User: A histidine sits on a strand of the bacterial translation inhibitor RaiA, with acidic and basic side chains nearby. What suits a nanobody binding there?

The target is: MDTNLEITFHNMTPLPDVESCIRERAEKLERLYDRMVGLRVAVESQHRQHRTGNLYDVHIEMRVPGDELVVSRPPHHARERHASPDALTSVRDAFEAAERRLKDYKERKR

The starting nanobody is: DVQLQASGGGSVQAGGSLRLSCVASQNTSSFYFMGWYRQVPGSQRERVALIRGDKTEYAGSVEGRFTISRDNAKNSIYLQMNNLKPEDSAVYYCRAASLFDYWGQGTQVTVSS

A model of the two together, with the target as the first chain:
């Protein structure tokens, strides 16, 4: 059973490592809840004034029967790191939030 | 911070109509999606109607009876509810999602048989 996965990159070129991470984490979400019917993940690069590097916002929309479970993360400017891809960190954090949201949703269902 | 104000609820007899309005405090074109959800006490909130870009989506139980629309000039979405049934009774919430997920406070709809 395959969830319809959509991955989009905004204000940036697609990053293969990030795309691979998203696909792996999406499979984990499908194992958590087999009635998820759609998954949209958007990664957006935002320019920062007066600073080096970019901030990455990640939006995850999990489509479940009767609802949309949404995770959006604001930029964490003060937590920027130079050595690791910031986009990978933002994606992992967003998926951890998505897992929590999905587990909460499951607990409220019959 | 975005504020959503839902209104237009009330009591009607089965077969009647109501029109819900939701006014956002910022431009509605900036959201990834907007929609209407409903909740009966003790039950999960459920999707009623959704606008994502120029596409609309409806719960099967309301398709053909309810119509969602958007007026960007008024920063508003609407839900036209026709041929109302007692099972449509609920608190109706509007929602808008972007980087953050915003919910209105709700408006009560009561349909008597």
């Amino acid at each position: 059973m395959d969830t319809n996965l959509e991955i989009t990159f905004h204000n940036m070129t697609p990053l293969p490592d990030v795309e691979s991470c998203i696909r792996e984490r999406a499979e984990k979400l499908e194992r958590l809840y087999d009635r998820m019917v759609g998954l949209r993940v958007a990664v957006e690069s935002q320019h920062r004034q007066h600073r080096t590097g970019n901030l990455y916002d990640v939006h995850i929309e999990m489509r479940v029967p009767g609802d949309e479970l949404v995770v959006s993360r604001p930029p964490h400017h003060a937590r920027e790191r130079h050595a690791s891809p910031d986009a990978l960190t933002s994606v992992r954090d967003a998926f951890e939030a998505a897992e929590r949201r999905l587990k909460d949703y499951k607990e409220r269902k019959r | 911070d975005v504020q959503l104000q839902a209104s237009g609820g009330g009591s009607v007899q089965a077969g009647g109509s109501l029109r819900l309005s939701c006014v956002a405090s910022q431009n509605t074109s900036s959201f990834y999606f907007m929609g209407w959800y409903r909740q009966v006490p003790g039950s999960q909130r459920e999707r009623v109607a959704l606008i994502r870009g120029d596409k609309t989506e409806y719960a099967g139980s309301v398709e053909g009876r309810f119509t969602i629309s958007r007026d960007n000039a008024k920063n508003s979405i609407y839900l036209q509810m026709n041929n109302l049934k007692p099972e449509d009774s609920a608190v109706y919430y509007c929602r808008a999602a972007s980087l953050f997920d915003y919910w209105g406070q709700g408006t009560q709809v009561t349909v008597s048989s």

Numbering is sequential along each chain, with no antibody scheme.

Reply: The structures and effects on binding here all come from computation, not experiment. Initially, binder Y32 rests against that histidine, target H59, and binder F33 against target E61, E68 and V70. Binder R47, R52 and R95 form salt bridges with target E68, E61 and D67, respectively. Each mutant is compared with the baseline, the best design so far.

User: Does F100W make the binder less sticky?

Reply: Yes, it is predicted to be less sticky. Binder F100, in CDR3, has no steady target contact and the mutant cannot be placed reliably, so contacts don't explain the loss.

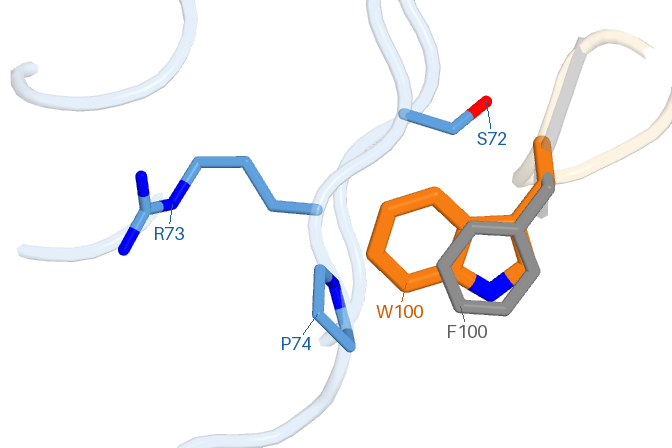
F100W overlaid on the baseline pose near target S72, R73 and P74, with the old side chain gray, the new orange and target residues blue. Dashes in these pictures mark polar contacts in a single prediction; the text goes by what most predictions agree on, which may be fewer bonds.

User: Would Y32H with D101W count as affinity maturation?

Reply: No, predicted affinity erodes sharply. The edits change the CDR1 ring against target H59 and add bulk at a CDR3 position without steady contact. The mutant's placement is uncertain, and either edit could be responsible.

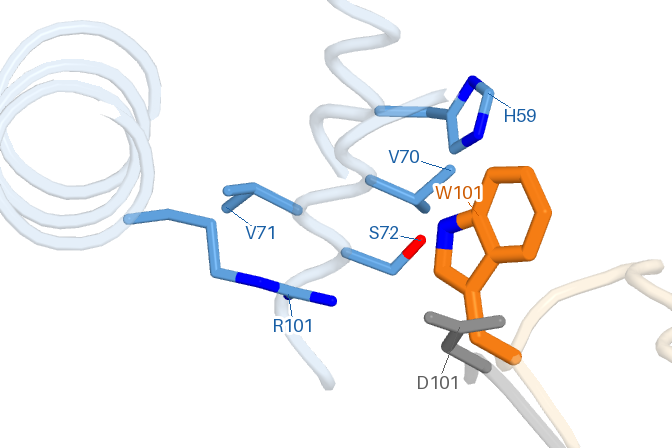
D101W overlaid on the baseline pose near target V70, S72 and R101.

User: Does binding survive R95S with S98G intact?

Reply: No, modelled binding weakens greatly, with no dependable pose. In CDR3, R95 pairs with target D67 and hydrogen-bonds to the E68 backbone, while S98 only grazes target S72. Losing the long, charged arginine is a plausible cause, though glycine may also loosen the loop.

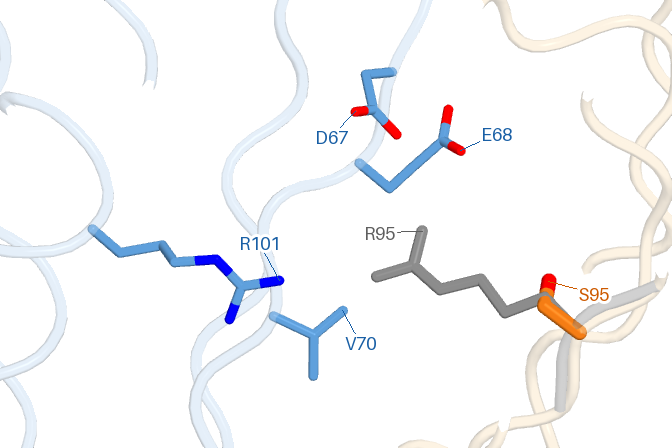
R95S overlaid on the baseline pose near target D67 and E68.

User: Is Y32L predicted to strengthen or weaken binding?

Reply: Neither; predicted binding stays about the same. Leucine still lies against target H59, which gains a backbone hydrogen bond with binder S98. An aromatic ring seems dispensable in this pose. The baseline keeps tyrosine.

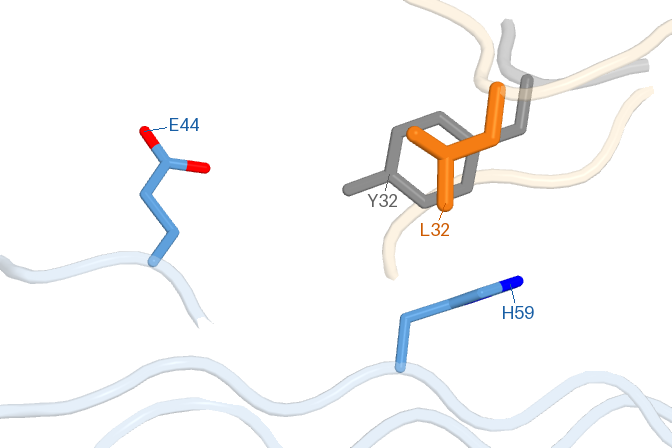
Y32L beside target E44 and H59.

User: Would R52E hurt the binder's grip?

Reply: Yes, it is expected to weaken it. R52, in CDR2, pairs with target E61 but sits near the like-charged target R63. Glutamate may repel E61, though the mutant's pose is too uncertain to confirm that.

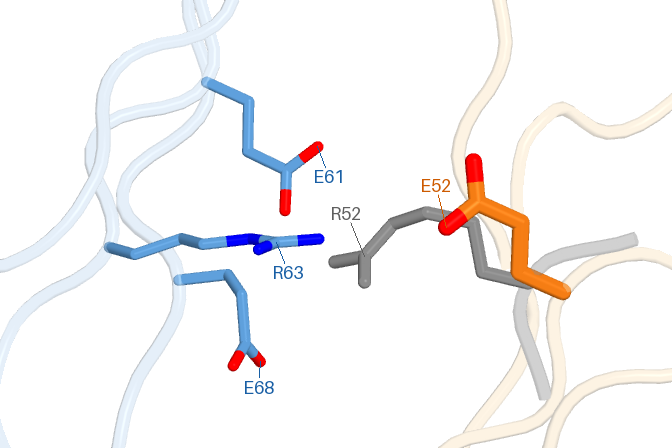
R52E overlaid on the baseline pose near target E61 and R63.

User: With Y32F and R52H, is the binder less sticky?

Reply: Yes, in the prediction. The ring against target H59 loses its hydroxyl, and a shorter, mostly neutral histidine replaces the partner of target E61. No trustworthy pose emerges, and the effects can't be separated.

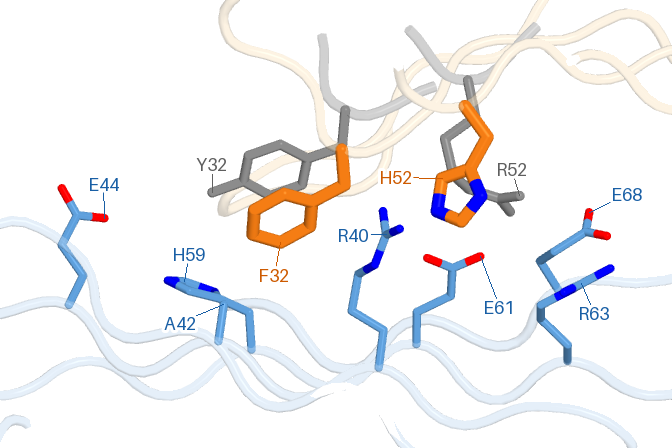
R52H and Y32F near target H59, E61 and R63.

User: Does Y32H with L99R mature affinity?

Reply: No, computed affinity erodes. Binder L99, in CDR3, brushes target S72 and R73, so arginine might meet repulsion there. But the contact with target H59 is edited too, and the placement is unreliable.

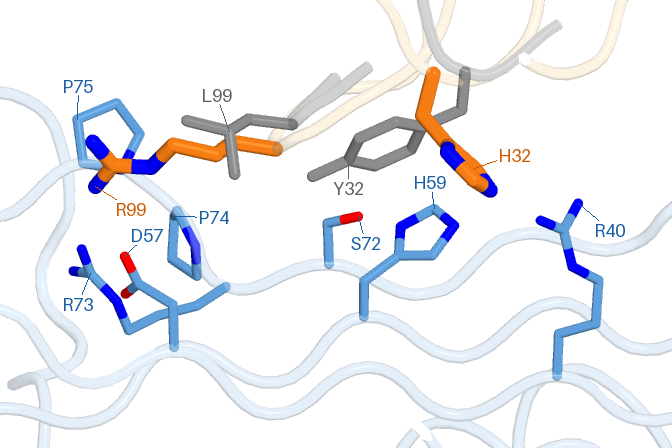
L99R and Y32H near target H59, S72 and R73.

User: Does binding come through Y32W with F33S intact?

Reply: No, predicted binding falls steeply, leaving the pose unresolved. Serine cannot cover target E61, E68 and V70 as the CDR1 phenylalanine does. That could explain the drop, although the larger ring at binder position 32 is a simultaneous change.

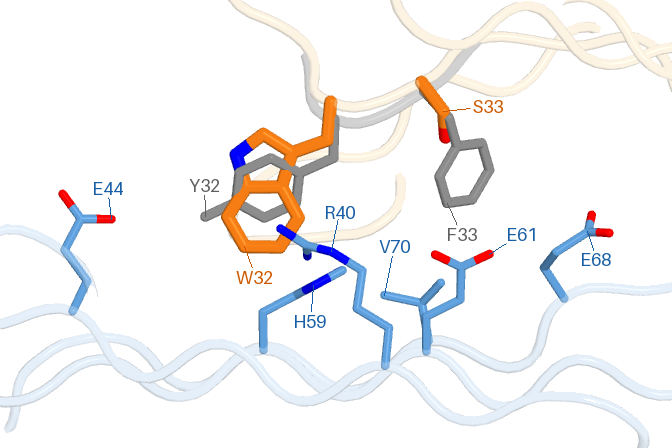
Y32W and F33S overlaid on the baseline pose near target H59, E61 and V70.

User: Should Y32F with R52S strengthen or weaken binding?

Reply: It is predicted to weaken it greatly. Serine can neither form the salt bridge to target E61 nor fill arginine's space. With Y32F alongside and no reliable pose, that explanation is tentative.

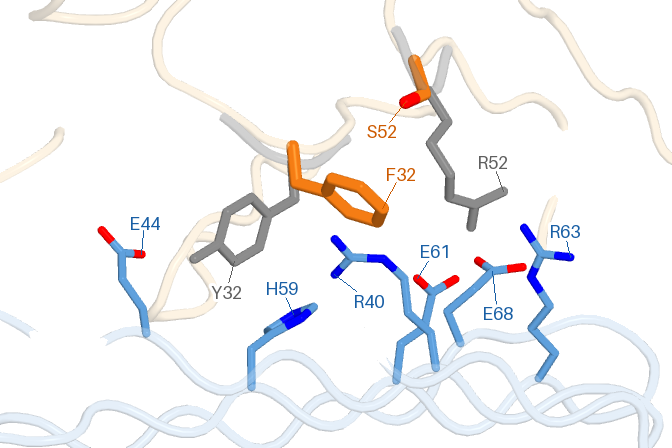
Y32F and R52S overlaid on the baseline pose near target H59 and E61.

User: Would Y32W with L99E hurt the grip?

Reply: No, the modelled grip improves greatly, and both edits enter the baseline. The pose shifts, with W32 against target H59 and E99 just skimming target S72. Tryptophan's broader surface may help, and glutamate may suit the basic surroundings, although it forms no salt bridge. Neither edit can take sole credit.

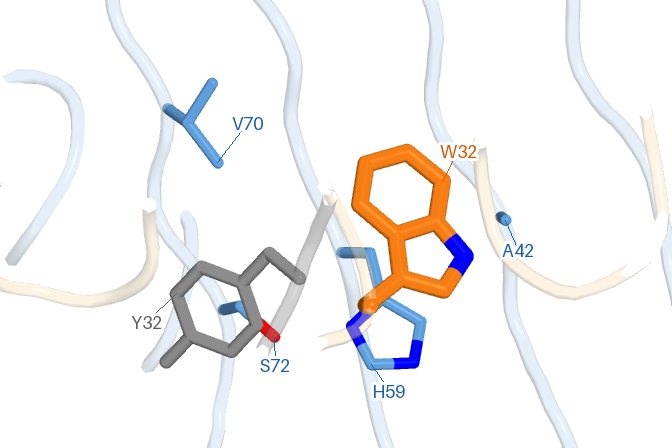
Y32W near target A42, H59 and V70, with the old binder overlaid on the new pose.

User: Do S30M and E99V make the binder less sticky?

Reply: Yes, far less by prediction, and its placement becomes doubtful. S30, in CDR1, has no steady contact, and E99 only skims target S72. Losing the charge may matter, but such sparse contacts explain little.

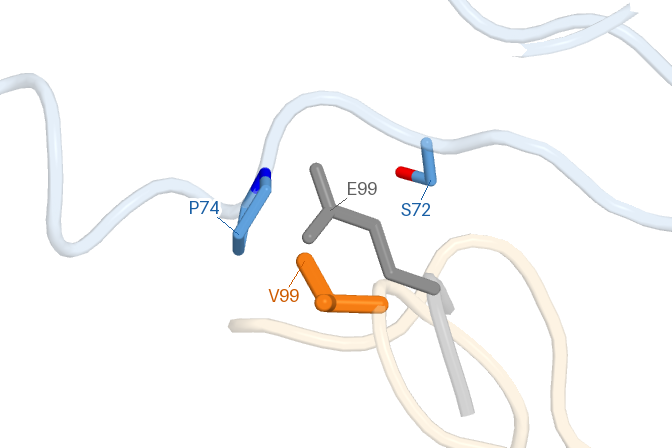
E99V overlaid on the baseline pose near target S72 and P74.

User: Is S30A with E99D an affinity-maturing change?

Reply: No, expected affinity drops sharply. Binder A30 makes no steady contact, while D99 gains a salt bridge with target R73 and touches target A97. However, the pose shifts: binder W32 leaves target H59 for D57, P74 and P75, and binder F33 loses target E61 and E68. The new bridge apparently cannot repay that lost packing.

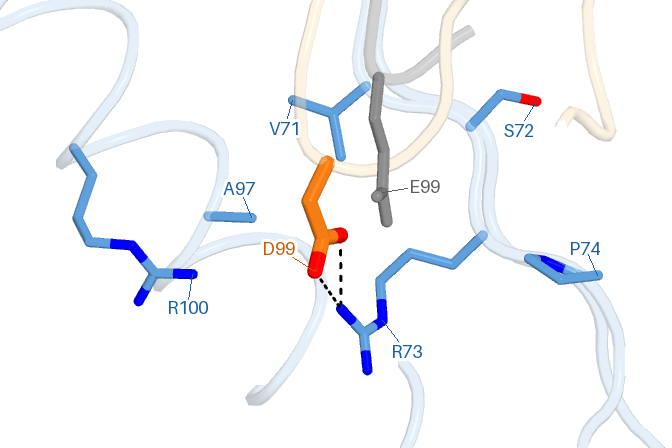
E99D near target S72, R73 and A97.

User: Does binding survive R52W intact?

Reply: Yes, and it is predicted to improve, so W52 joins the baseline. In the current pose, R52 pairs with target E61 but crowds the positive target R40 and R63. Tryptophan instead lies across target R40, H59, I60 and E61. Binder W32 adds contacts with target H10 and E44, and binder K55 pairs with target E6, though binder F33 loses E61. Since the smaller replacements fared poorly in earlier mutants, broad packing probably matters beyond any relief of repulsion.

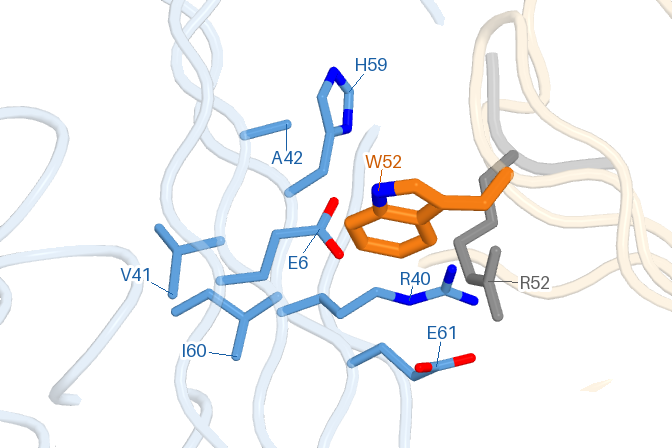
R52W against target R40, H59, I60 and E61.

User: Are S30Y and F33Y predicted to strengthen or weaken binding?

Reply: They are predicted to strengthen it, and both are carried forward. Where S30 only grazes target P74, Y30 meets target P75, as binder F31 now does too; aromatic rings often sit well against proline. Y33 keeps target V70 and trades E68 for E61. Binder R47 likewise moves its salt bridge from target E68 to E61, nearing the like-charged R40, and binder E57 loses its bridge to target R63. Either edit could drive the gain.

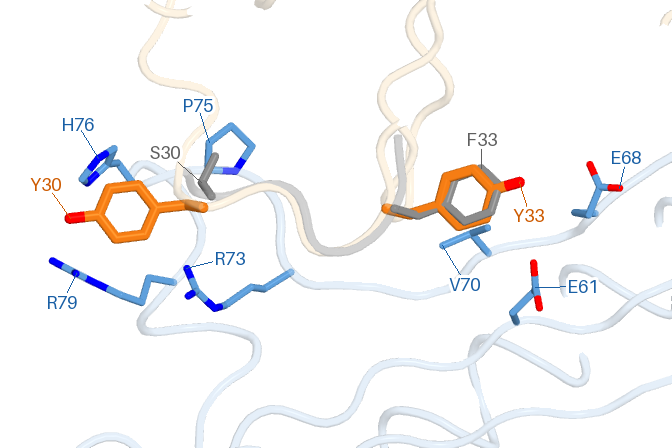
F33Y and S30Y near target E61, V70 and P75.

User: Would Y30F hurt the grip?

Reply: No, predicted binding holds steady. The ring moves from target P75 to P74 and H76, suggesting that the hydroxyl matters little. The baseline retains Y30.

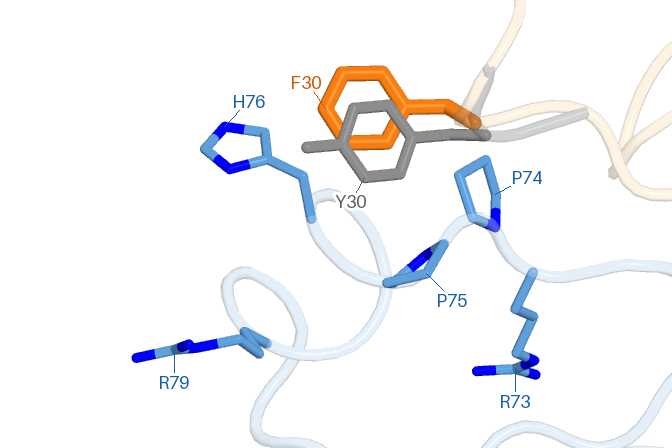
Y30F near target P74, P75 and H76.

User: With F31L and W32K, is the binder less sticky?

Reply: Yes, it is computed to be much less sticky. In CDR1, L31 loses phenylalanine's contact with target P75. K32 keeps target H59 and forms a salt bridge with E44, but gives up H10 and A42. New contacts from binder Y30 to target P74 and binder E99 to target R73 seemingly cannot offset losing both aromatic side chains.

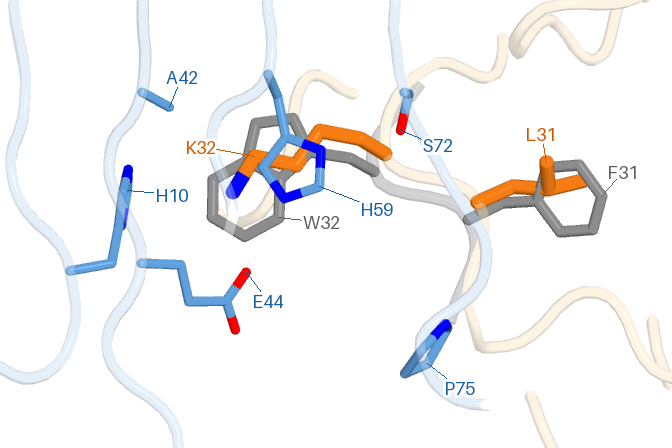
W32K and F31L near target H10, E44, H59 and P75.

User: Would W32Y with E99L mature affinity?

Reply: No, predicted affinity erodes severely when these starting residues return. Y32 still touches target H10, A42 and H59, and hydrogen-bonds to H10, but loses E44. L99 preserves glutamate's backbone hydrogen bonds with target S72 and R101. Elsewhere, binder Y30 and F31 lose target P75, and binder W52 loses target A42. The W32 and E99 pair may seat the whole interface, though their shares remain unknown.

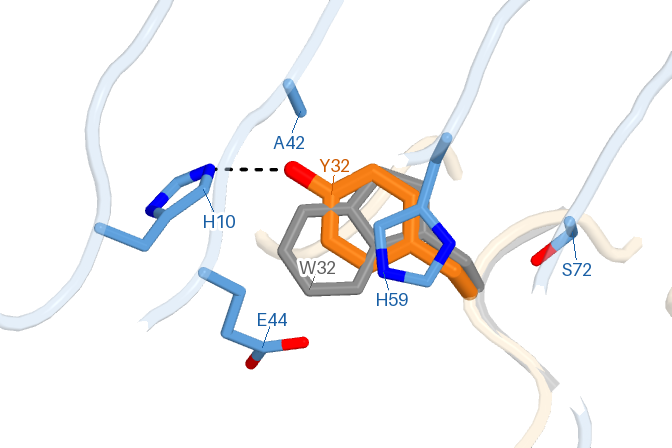
W32Y near target H10, A42, E44 and H59.

User: Which design comes out best?

Reply: The one carrying S30Y, Y32W, F33Y, R52W and L99E. It is predicted to bind far better than the start, with a confidently modelled interface.

Its sequence is: DVQLQASGGGSVQAGGSLRLSCVASQNTSYFWYMGWYRQVPGSQRERVALIWGDKTEYAGSVEGRFTISRDNAKNSIYLQMNNLKPEDSAVYYCRAASEFDYWGQGTQVTVSS

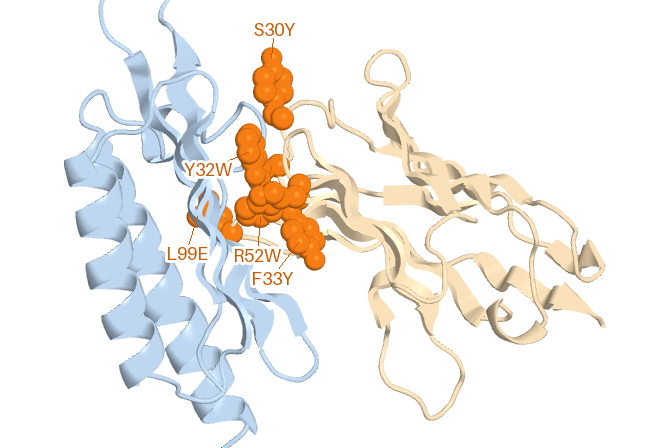
The final complex, with the target pale blue, the binder pale orange and side chains differing from the start as orange spheres.

User: What does this target want from a binder?

Reply: The predictions favor broad aromatic side chains over the strands around target H59. Binder W32 covers target H10, A42, E44 and H59, binder W52 spans target R40 and H59 through E61, and binder Y33 covers target E61 and V70. Rings at binder positions 30 and 31 meet the target's proline-containing loop, with tyrosine or phenylalanine serving at 30.

Polar contacts surround this packing. Binder R95 pairs with target D67 and E68, while framework Y37 hydrogen-bonds to E68 and R47 pairs with E61. Binder K55 and E57 pair with target E6 and R40, respectively. Glutamate is favored at binder position 99, though it is never tested alone and its hydrogen bonds use the backbone.

The predictions argue against small residues at binder positions 33, 52 and 95, on evidence mostly from paired edits, and against trading aromatic coverage for a new salt bridge.